# An antibody against the acidic face of nucleoside 2-deoxyribosyltransferase

A tryptophan sits in a surface loop of nucleoside 2-deoxyribosyltransferase from leotiomyceta, its broad ring a landmark among the charged side chains of the site. Further along the chain come a phenylalanine and two prolines, leading into a helix lined with acidic residues. This run tested mutations in an antibody Fv facing that surface. All structures and binding effects came from computation, and none was measured in an experiment.

Target sequence: MAQTKSQVIYAPSEDAPRGVKSVFLAGTTNKVDPSDWRETLSTSLSGLPVTIYNPYRPDWDSSWREDIDFPPYREQVEWELDKQDKADIVVIYFHPATQAPVSLLELGICARVPGKVIVVCPEGYWKRGNVQIVCKKYEVEMVDNVDALRDAIMKRLPVRS

Starting antibody: VH: QVKLVQSGAEVKKPGASVKVSCKASGYTFTEYIIAWVRQAPGQGLEWIGEIKPSTGKTNYAQKFQGRATMTADTSTSTVYMELSSLRSEDTAVYYCARRDQKTYAFDVWGQGTTVTVSS VL: DIQMTQSPSSLSASVGDRVTITCQASQDIRDYLNWYQQKPGKAPKLLIYYAKNLQSGVPSRFSGSGSGTDYTFTISSLQPEDIATYYCQQFYSLPMTFGGGTKVEIK

Folding the sequences together gives this model.
């Protein structure tokens, strides 16, 4: 476990986490961006003994029915909720080009657990003020970008202890 | 050699309960959902429900809601299905089958367990 | 619940014949349908998933087609070992449901 590289667990994998801490990568991306913030963050954490839960699925079908009785969709949402519950840290990145309704819901669920959530909500996100007020009320750490996000995660690791 | 091996045949009286086991081997037990499907004599296949072993989350067909209970024991890689308040109409072969979360198909089946409900 | 109506309930054909089985869903299931083979005394075996995709190790004489509410399973050249009952199964909506089955026999 010590000196091991990070572990990335993609949906819908049920692999056991091996890191000393686990981080769930919630939030949104924009298809037109040249790089994915999840991949950028994962690369920056690659030398640390963390488990990263990434909800990305290469087999995701955008035509899937988004209903509770549709097994592929329900099972993905259940995986995300289960891993968010189990993770030590939930990162929520609000991409400013997206409305991110599910990310807003996830903030409401996770913010009630002290110290669990780190939020990146850049200028331009349409509900940024609401996110800021929620984070202030529940003492959720907000950071400005992916580099600051990496630093915030590192502060929560027990590596030096 | 992925396998699902089920417990042996059961004979029960009406009103009793039956608990059938399904032991998995040859794959990572927690990576697949296990479903239960039954087949009455000379009849077709009927889905009872399913369980996700990693979380214990279940879904039952409404017909079986309140009568069927599925559990998983990850330490023994075994799923159980209990059916209560048995009637003669519950006489069937009960199959467990695994389902890949990516393909959503039942690609491996147990050998079946015959449950007979008679006075 | 989505009802799956399978036809015919049984058929007899000669070795080498093309066999066609149909399955009709009570609503659009958008290709979320599988086909299984069950030989007497045995558990079902997956042949086709997502309406049209052949499972690994399954002979190419088996195929699936269709869309919407109407799906078709075809054996292009019936072989003696294909004596079995065939079932469609939808996974578009819980509860998952099966067709009534089609028993295939050799003349």
């Amino acid at each position: 476990m010590a000196q091991t590289k990070s572990q990335v667990i993609y949906a819908p994998s049920e692999d056991a986490p091996r890191g000393v801490k686990s981080v769930f990568l919630a939030g949104t991306t924009n298809k037109v961006d040249p790089s994915d913030w999840r991949e950028t963050l994962s690369t920056s954490l690659s030398g640390l003994p963390v488990t990263i839960y990434n909800p990305y699925r290469p087999d995701w079908d955008s035509s899937w029915r988004e209903d509770i009785d549709f097994p592929p969709y329900r099972e993905q949402v259940e995986w995300e909720l289960d891993k968010q519950d189990k993770a030590d840290i939930v990162v929520i990145y609000f991409h400013p080009a997206t409305q991110a309704p599910v990310s807003l819901l996830e903030l409401g669920i996770c913010a009630r657990v002290p110290g669990k959530v780190i939020v990146v909500c850049p200028e331009g996100y349409w509900k940024r003020g609401n996110v800021q007020i929620v984070c202030k009320k529940y003492e959720v750490e907000m950071v400005d970008n992916v580099d600051a996000l990496r630093d915030a995660i590192m502060k929560r690791l027990p590596v030096r202890s | 050699q992925v396998k699902l091996v089920q417990s042996g045949a059961e004979v029960k009286k009406p009103g009793a309960s039956v608990k059938v086991s399904c032991k998995a081997s040859g794959y990572t037990f927690t990576e697949y959902i296990i479903a239960w499907v039954r087949q009455a004599p000379g009849q077709g296949l009927e889905w009872i429900g399913e369980i996700k072993p990693s979380t214990g989350k279940t879904n039952y067909a409404q017909k079986f809601q309140g009568r069927a209970t599925m559990t998983a024991d990850t330490s023994t890689s075994t799923v159980y299905m209990e059916l209560s308040s048995l009637r003669s109409e519950d006489t069937a072969v009960y199959y467990c089958a695994r389902r890949d979360q990516k393909t959503y198909a039942f690609d491996v089946w147990g050998q079946g367990t015959t449950v007979t409900v008679s006075s | 619940d989505i009802q799956m109506t399978q036809s015919p309930s049984s058929l007899s054909a000669s070795v080498g014949d093309r066999v066609t089985i149909t399955c009709q869903a009570s609503q659009d299931i958008r290709d979320y349908l599988n086909w299984y083979q069950q030989k007497p005394g045995k558990a079902p075996k997956l042949l086709i998933y997502y309406a049209k995709n052949l499972q690994s190790g399954v002979p190419s004489r088996f195929s699936g087609s269709g869309s919407g509410t109407d799906y078709t399973f075809t054996i292009s050249s019936l072989q003696p070992e294909d004596i079995a009952t065939y079932y469609c199964q939808q996974f578009y909506s819980l509860p998952m449901t099966f067709g009534g089955g089609t028993k295939v026999e050799i003349k």

Antibody residues carry H: or L: for the heavy or light chain, while target residues have no prefix. Numbering runs sequentially along each chain. Each candidate was built on the best design so far, called the template, and compared with it.

## The CDR3 loops and the stretch from Asp69 to Glu75

The first candidate had glycine in place of H:Arg99, a CDR-H3 residue that formed a salt bridge with Glu75 in the target's helix. It was predicted to be a far worse binder. The antibody could no longer be placed on the target with confidence. Glycine removes the positive charge and loosens the backbone, and either could have unsettled the loop.

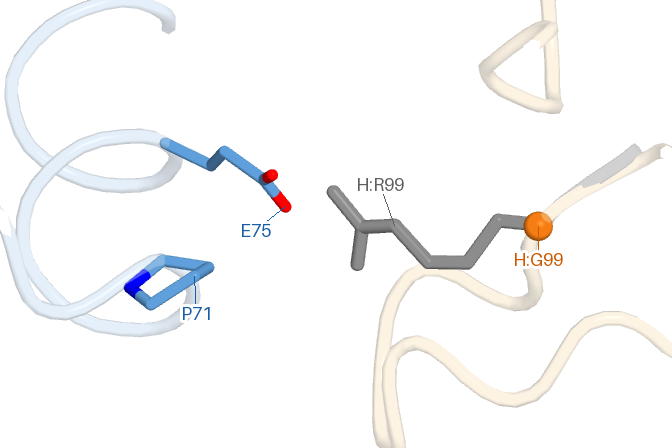
Glycine in place of H:Arg99, overlaid on the template's pose near Pro71 and Glu75, with the old side chain gray, the new residue orange and the target blue. The close-ups each come from a single predicted structure, whose polar contacts are dashed; the text counts only contacts that most of the models share.

In CDR-L3, phenylalanine went in place of L:Leu94, which rested against Pro71 and shared a backbone-to-backbone hydrogen bond with Asp69. Predicted binding improved, and this candidate became the template. The phenylalanine kept the hydrogen bond and lay against Asp69, Pro71 and Arg74, while H:Asn59 also came into contact with Arg74. A flat ring probably covered the proline and the long arginine side chain better than a branched leucine could.

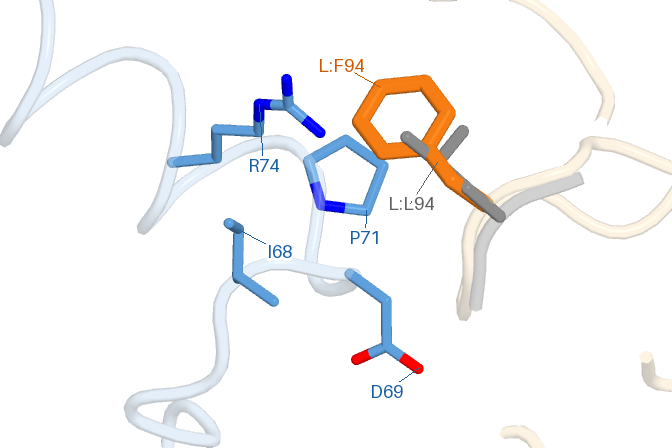
Phenylalanine in place of L:Leu94, with Ile68, Asp69, Pro71 and Arg74.

Next came asparagine in place of H:Arg99, which in this template only grazed Glu75. The variant showed far poorer computed binding, and no reliable binding geometry emerged. So faint a contact does not explain so large a loss. The arginine may have mattered for its charge near an acidic surface, or for supporting the shape of CDR-H3.

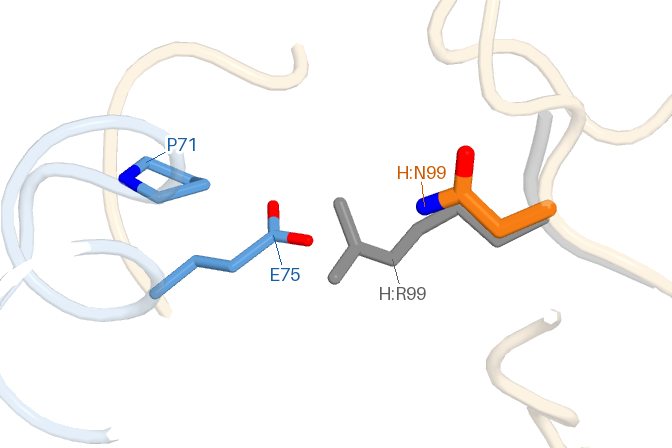
Asparagine in place of H:Arg99, overlaid on the template's pose near Pro71 and Glu75.

Another candidate paired phenylalanine in place of L:Ser93 with leucine in place of L:Phe94. The serine had hydrogen-bonded to Asp69, and its aromatic neighbour had touched Asp69, Pro71 and Arg74. For this variant, modelled binding deteriorated. Neither new residue held a consistent contact with the target, and H:Tyr104 lost a hydrogen bond to Glu75. CDR-L3 seemed to have lost its hold, though the serine's share is unknown because it was never changed alone.

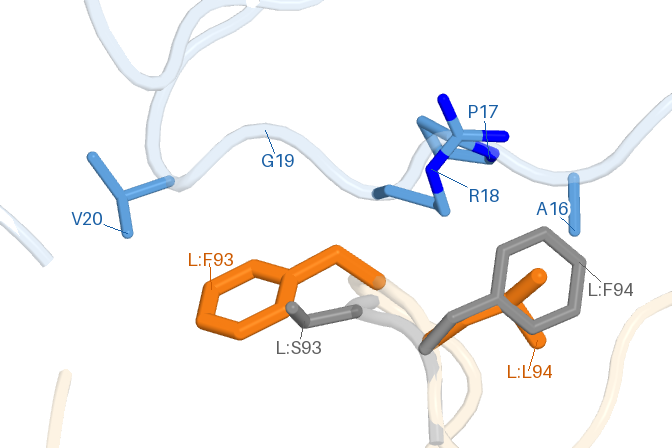
Phenylalanine in place of L:Ser93 and leucine in place of L:Phe94, with the template overlaid on the candidate's pose near target residues Ala16 to Val20.

## Around Trp64, the prolines and Arg74

Two heavy-chain mutations were tried together: glycine in place of H:Asn59 and valine in place of H:Tyr104. The asparagine had leaned on Arg74, while the tyrosine covered Pro71 and Pro72 and hydrogen-bonded to Glu75. The candidate was expected to be a worse binder.

Glycine made no lasting contact, and valine reached only Pro72. Elsewhere, H:Gln101 met Pro12, H:Lys102 met the target's Asp59, and L:Tyr32 traded its hydrogen bond to Trp64 for packing. L:Tyr92 came away from Phe70, and L:Ser93 lost its bond to Asp69. The smaller side chains apparently let the interface shift, but this candidate alone could not say which was responsible.

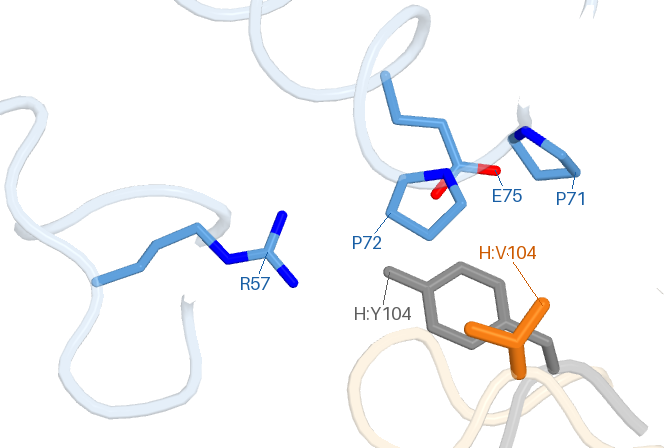
Valine in place of H:Tyr104, with the target's Arg57, Pro71, Pro72 and Glu75.

On the light chain, valine in place of L:Tyr32 was combined with leucine in place of L:Phe91. The CDR-L1 tyrosine had hydrogen-bonded to Trp64 and pressed against Phe70, whereas L:Phe91 merely brushed Pro71. Computed binding weakened sharply relative to the template, leaving no trustworthy arrangement of the complex. The tyrosine had more contacts to lose, which made it the likelier cause, although the two mutations were not separated here.

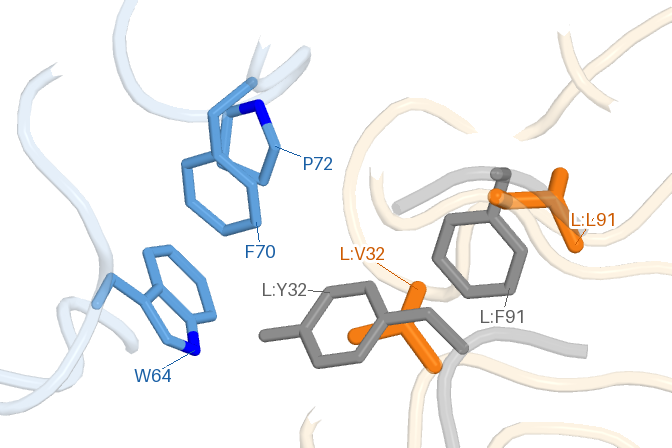
Valine in place of L:Tyr32 and leucine in place of L:Phe91, with Trp64, Phe70 and Pro72.

Valine in place of H:Tyr104 was then tested alone, removing the side chain that spanned both prolines and bonded to Glu75. This variant showed poorer predicted binding. Valine touched both prolines but had no hydroxyl for the glutamate. The H:Gln101 and H:Lys102 contacts reappeared, while the packing on Arg74 by H:Asn59, the packing on Phe70 by L:Tyr92 and the bond from L:Tyr32 to Trp64 were lost. Tyrosine probably suited this spot because it could serve nonpolar prolines and a carboxylate at once.

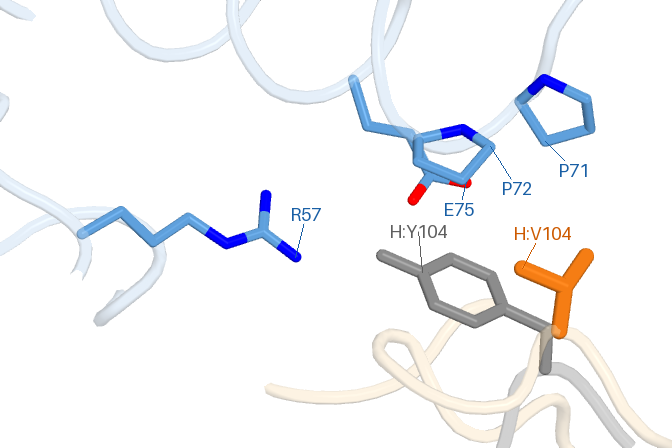
Valine in place of H:Tyr104, beside the target's Arg57, Pro71, Pro72 and Glu75.

In CDR-H2, tyrosine went in place of H:Asn59, the residue lying against Arg74. Modelled binding stayed about the same, and the mutation was not carried forward. The tyrosine also lay against Arg74, and H:Gln101 gained contact with Pro12 and a backbone hydrogen bond to the target's Arg57. Those additions brought no clear benefit, and the ring seemed to do much the same job as the amide.

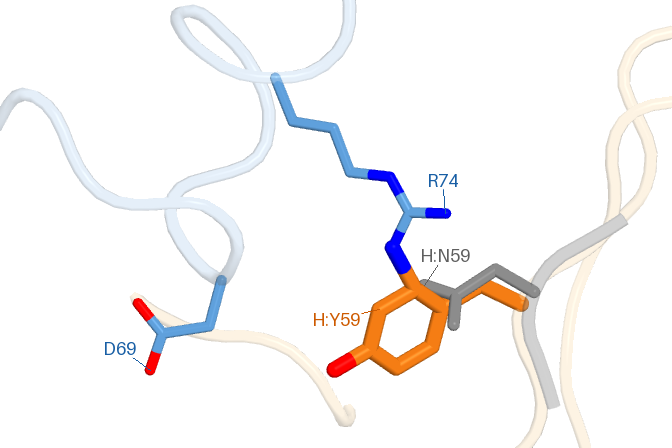
Tyrosine in place of H:Asn59, with Asp69 and Arg74.

## The acidic patches at Glu14 and Glu75

The next candidate had glutamine in place of H:Glu31, a CDR-H1 residue whose negative charge sat close to that of Asp15. It was predicted to be a better binder and became the template. The glutamine hydrogen-bonded to Asp15 and to the backbone of Glu14, against which it also packed. H:Gln101 again engaged Pro12 and Arg57. Glutamine is nearly the same shape as glutamate, but it is neutral and donates hydrogen bonds, so it probably turned a repulsion into an attraction.

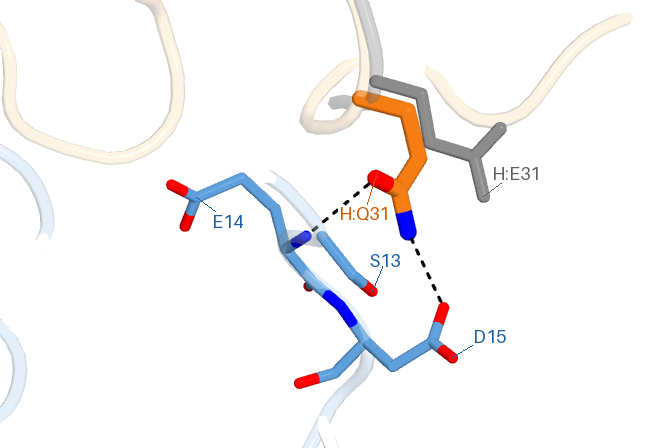
Glutamine in place of H:Glu31, with Ser13, Glu14 and Asp15.

Tyrosine in place of H:Arg99 was then paired with alanine in place of L:Tyr92. In this template the arginine formed its salt bridge with Glu75, while L:Tyr92 lay against Arg65 and Phe70 and made a backbone hydrogen bond to Arg65. Predicted binding weakened greatly, and the antibody's position became uncertain. Both a charge pair and an aromatic surface had been removed. The earlier H:Arg99 results suggested that losing the arginine could suffice, leaving the alanine's cost unknown.

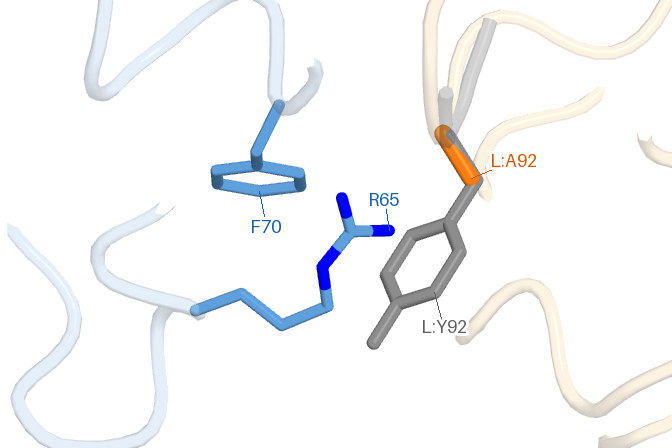
Alanine in place of L:Tyr92, overlaid on the template's pose near Arg65 and Phe70.

Histidine went in place of H:Lys52, a CDR-H2 residue that lay along Glu14 and formed a salt bridge with it. The variant showed poorer computed binding. Histidine still touched Glu14, but the salt bridge disappeared, as did the backbone bond from H:Gln101 to Arg57. Being shorter and mostly uncharged at neutral pH, histidine was probably a weaker partner for the carboxylate.

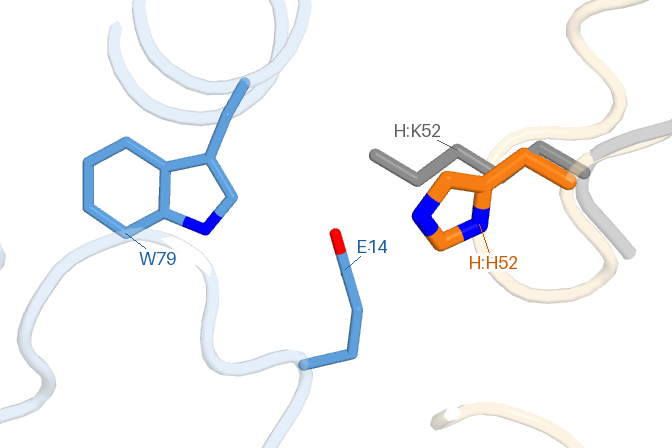
Histidine in place of H:Lys52, with Glu14 and Trp79.

Facing the helix, tyrosine in place of H:Ile33 arrived together with threonine in place of H:Lys57. The isoleucine had scarcely reached Glu75, and the lysine had rested on Glu78. For this variant, modelled binding improved, and both mutations entered the template.

The tyrosine packed against Glu75, while the threonine only skimmed Glu78. H:Asn59 gained a hydrogen bond to Arg74, and H:Gln101 lost its backbone bond to Arg57. The larger ring may have filled a gap beside the helix, but neither mutation was tested alone, so the gain belongs to the pair.

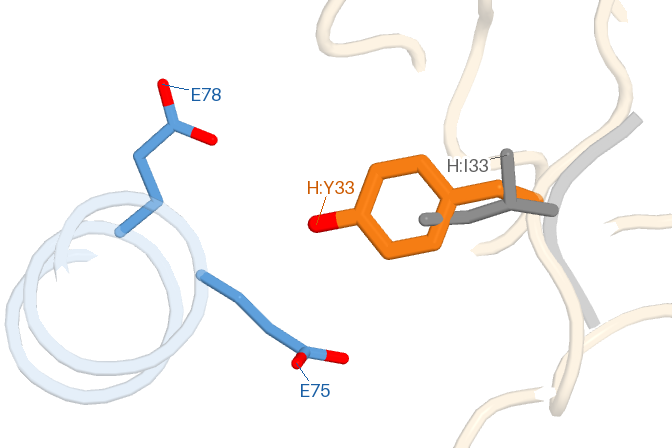
Tyrosine in place of H:Ile33, with Glu75 and Glu78.

## The CDR-L3 and CDR-H2 contacts

A single mutation put leucine in place of L:Phe94, which touched Asp69, Pro71 and Arg74. The candidate was expected to be a far worse binder. Leucine kept the backbone bond to Asp69 and the packing on Asp69 and Pro71, but missed Arg74. H:Asn59 also stopped packing on that arginine, and H:Tyr104 lost its bond to Glu75. This agreed with the opposite swap earlier and suggested that the ring helped hold neighbouring contacts in position.

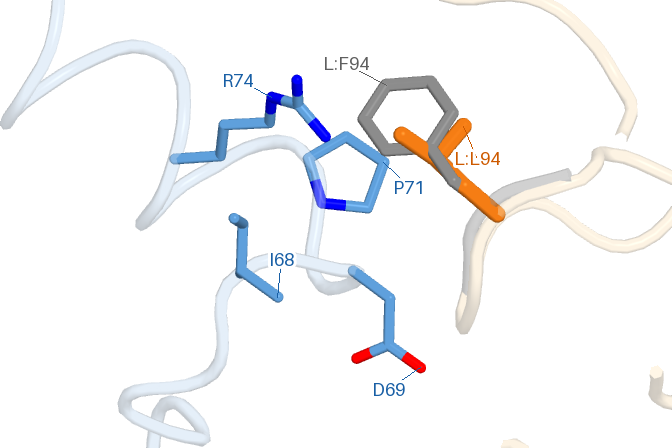
Leucine in place of L:Phe94, with Ile68, Asp69, Pro71 and Arg74.

Arginine was tried in place of H:Ser54, which touched Glu14 and hydrogen-bonded to it. Computed binding was essentially unchanged, so the template stood. The arginine lay against Glu14 and bonded to its backbone, while L:Arg30 lost a hydrogen bond to Ser63. No new salt bridge formed, which may be why an extra positive charge brought no clear gain even on this acidic surface.

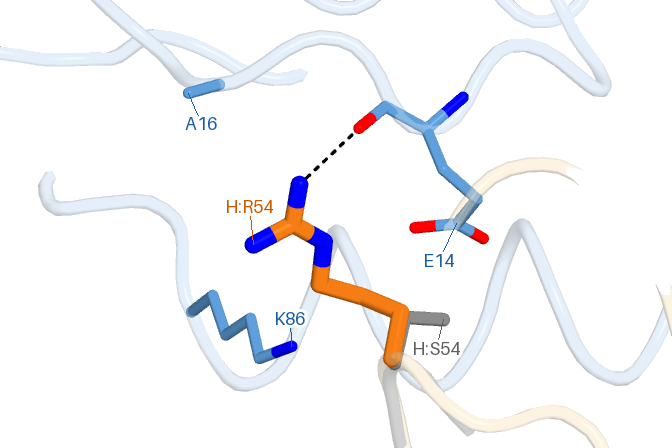
Arginine in place of H:Ser54, with Glu14, Ala16 and Lys86.

Leucine in place of L:Phe91 was also tested alone, at a position with only a glancing contact to Pro71. The variant showed about the same predicted binding and was not kept. Leucine made equally little contact, and the bond from L:Arg30 to Ser63 again dropped out. This tolerance pointed to the L:Tyr32 mutation as the main problem in the earlier pair, although the template had changed in between.

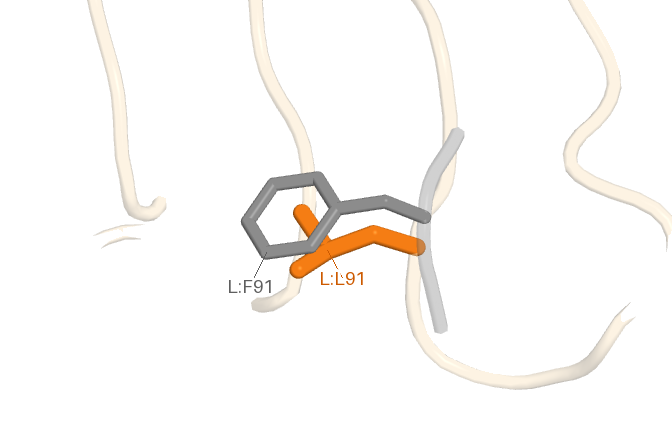
Leucine in place of L:Phe91, with no target residue near enough to be drawn.

## The interface as a whole

The best design carried glutamine in place of H:Glu31, tyrosine in place of H:Ile33, threonine in place of H:Lys57 and phenylalanine in place of L:Leu94. It was predicted to bind far better than the starting antibody, with a confidently modelled interface.

Final antibody: VH: QVKLVQSGAEVKKPGASVKVSCKASGYTFTQYYIAWVRQAPGQGLEWIGEIKPSTGTTNYAQKFQGRATMTADTSTSTVYMELSSLRSEDTAVYYCARRDQKTYAFDVWGQGTTVTVSS VL: DIQMTQSPSSLSASVGDRVTITCQASQDIRDYLNWYQQKPGKAPKLLIYYAKNLQSGVPSRFSGSGSGTDYTFTISSLQPEDIATYYCQQFYSFPMTFGGGTKVEIK

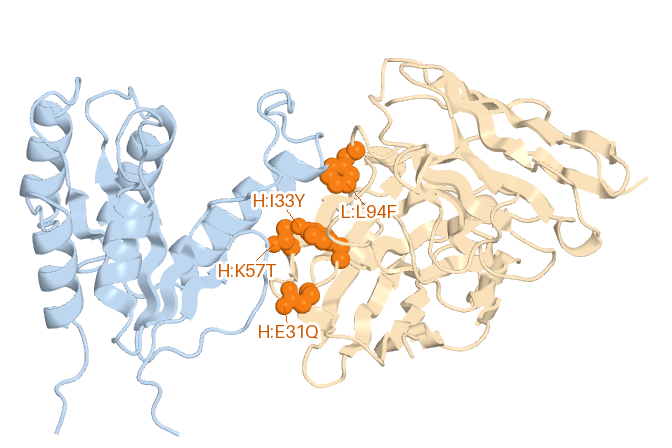
The final complex, with the target pale blue, the antibody pale orange and the side chains that differ from the start shown as orange spheres.

Along the stretch from Trp64 to Glu75, the predictions favored aromatic side chains. The clearest cases were L:Phe94, reaching across Pro71 to Arg74, and H:Tyr104, covering the prolines while bonding to Glu75. The case for L:Tyr32 at Trp64 and Phe70 was indirect, and H:Tyr33 and L:Tyr92 made contacts whose value was never isolated.

At the acidic patches, the predictions favored long, positively charged side chains at H:Arg99 near Glu75 and H:Lys52 near Glu14, along with a neutral hydrogen-bond donor, H:Gln31, beside Asp15. H:Ser54, H:Asn59 and L:Phe91 each tolerated a substitution without gaining from it. The choices to avoid, according to the predictions, were replacing H:Arg99, giving up the salt bridge to Glu14, leaving an acid next to Asp15, and shrinking the rings of L:Phe94 or H:Tyr104 to aliphatic side chains.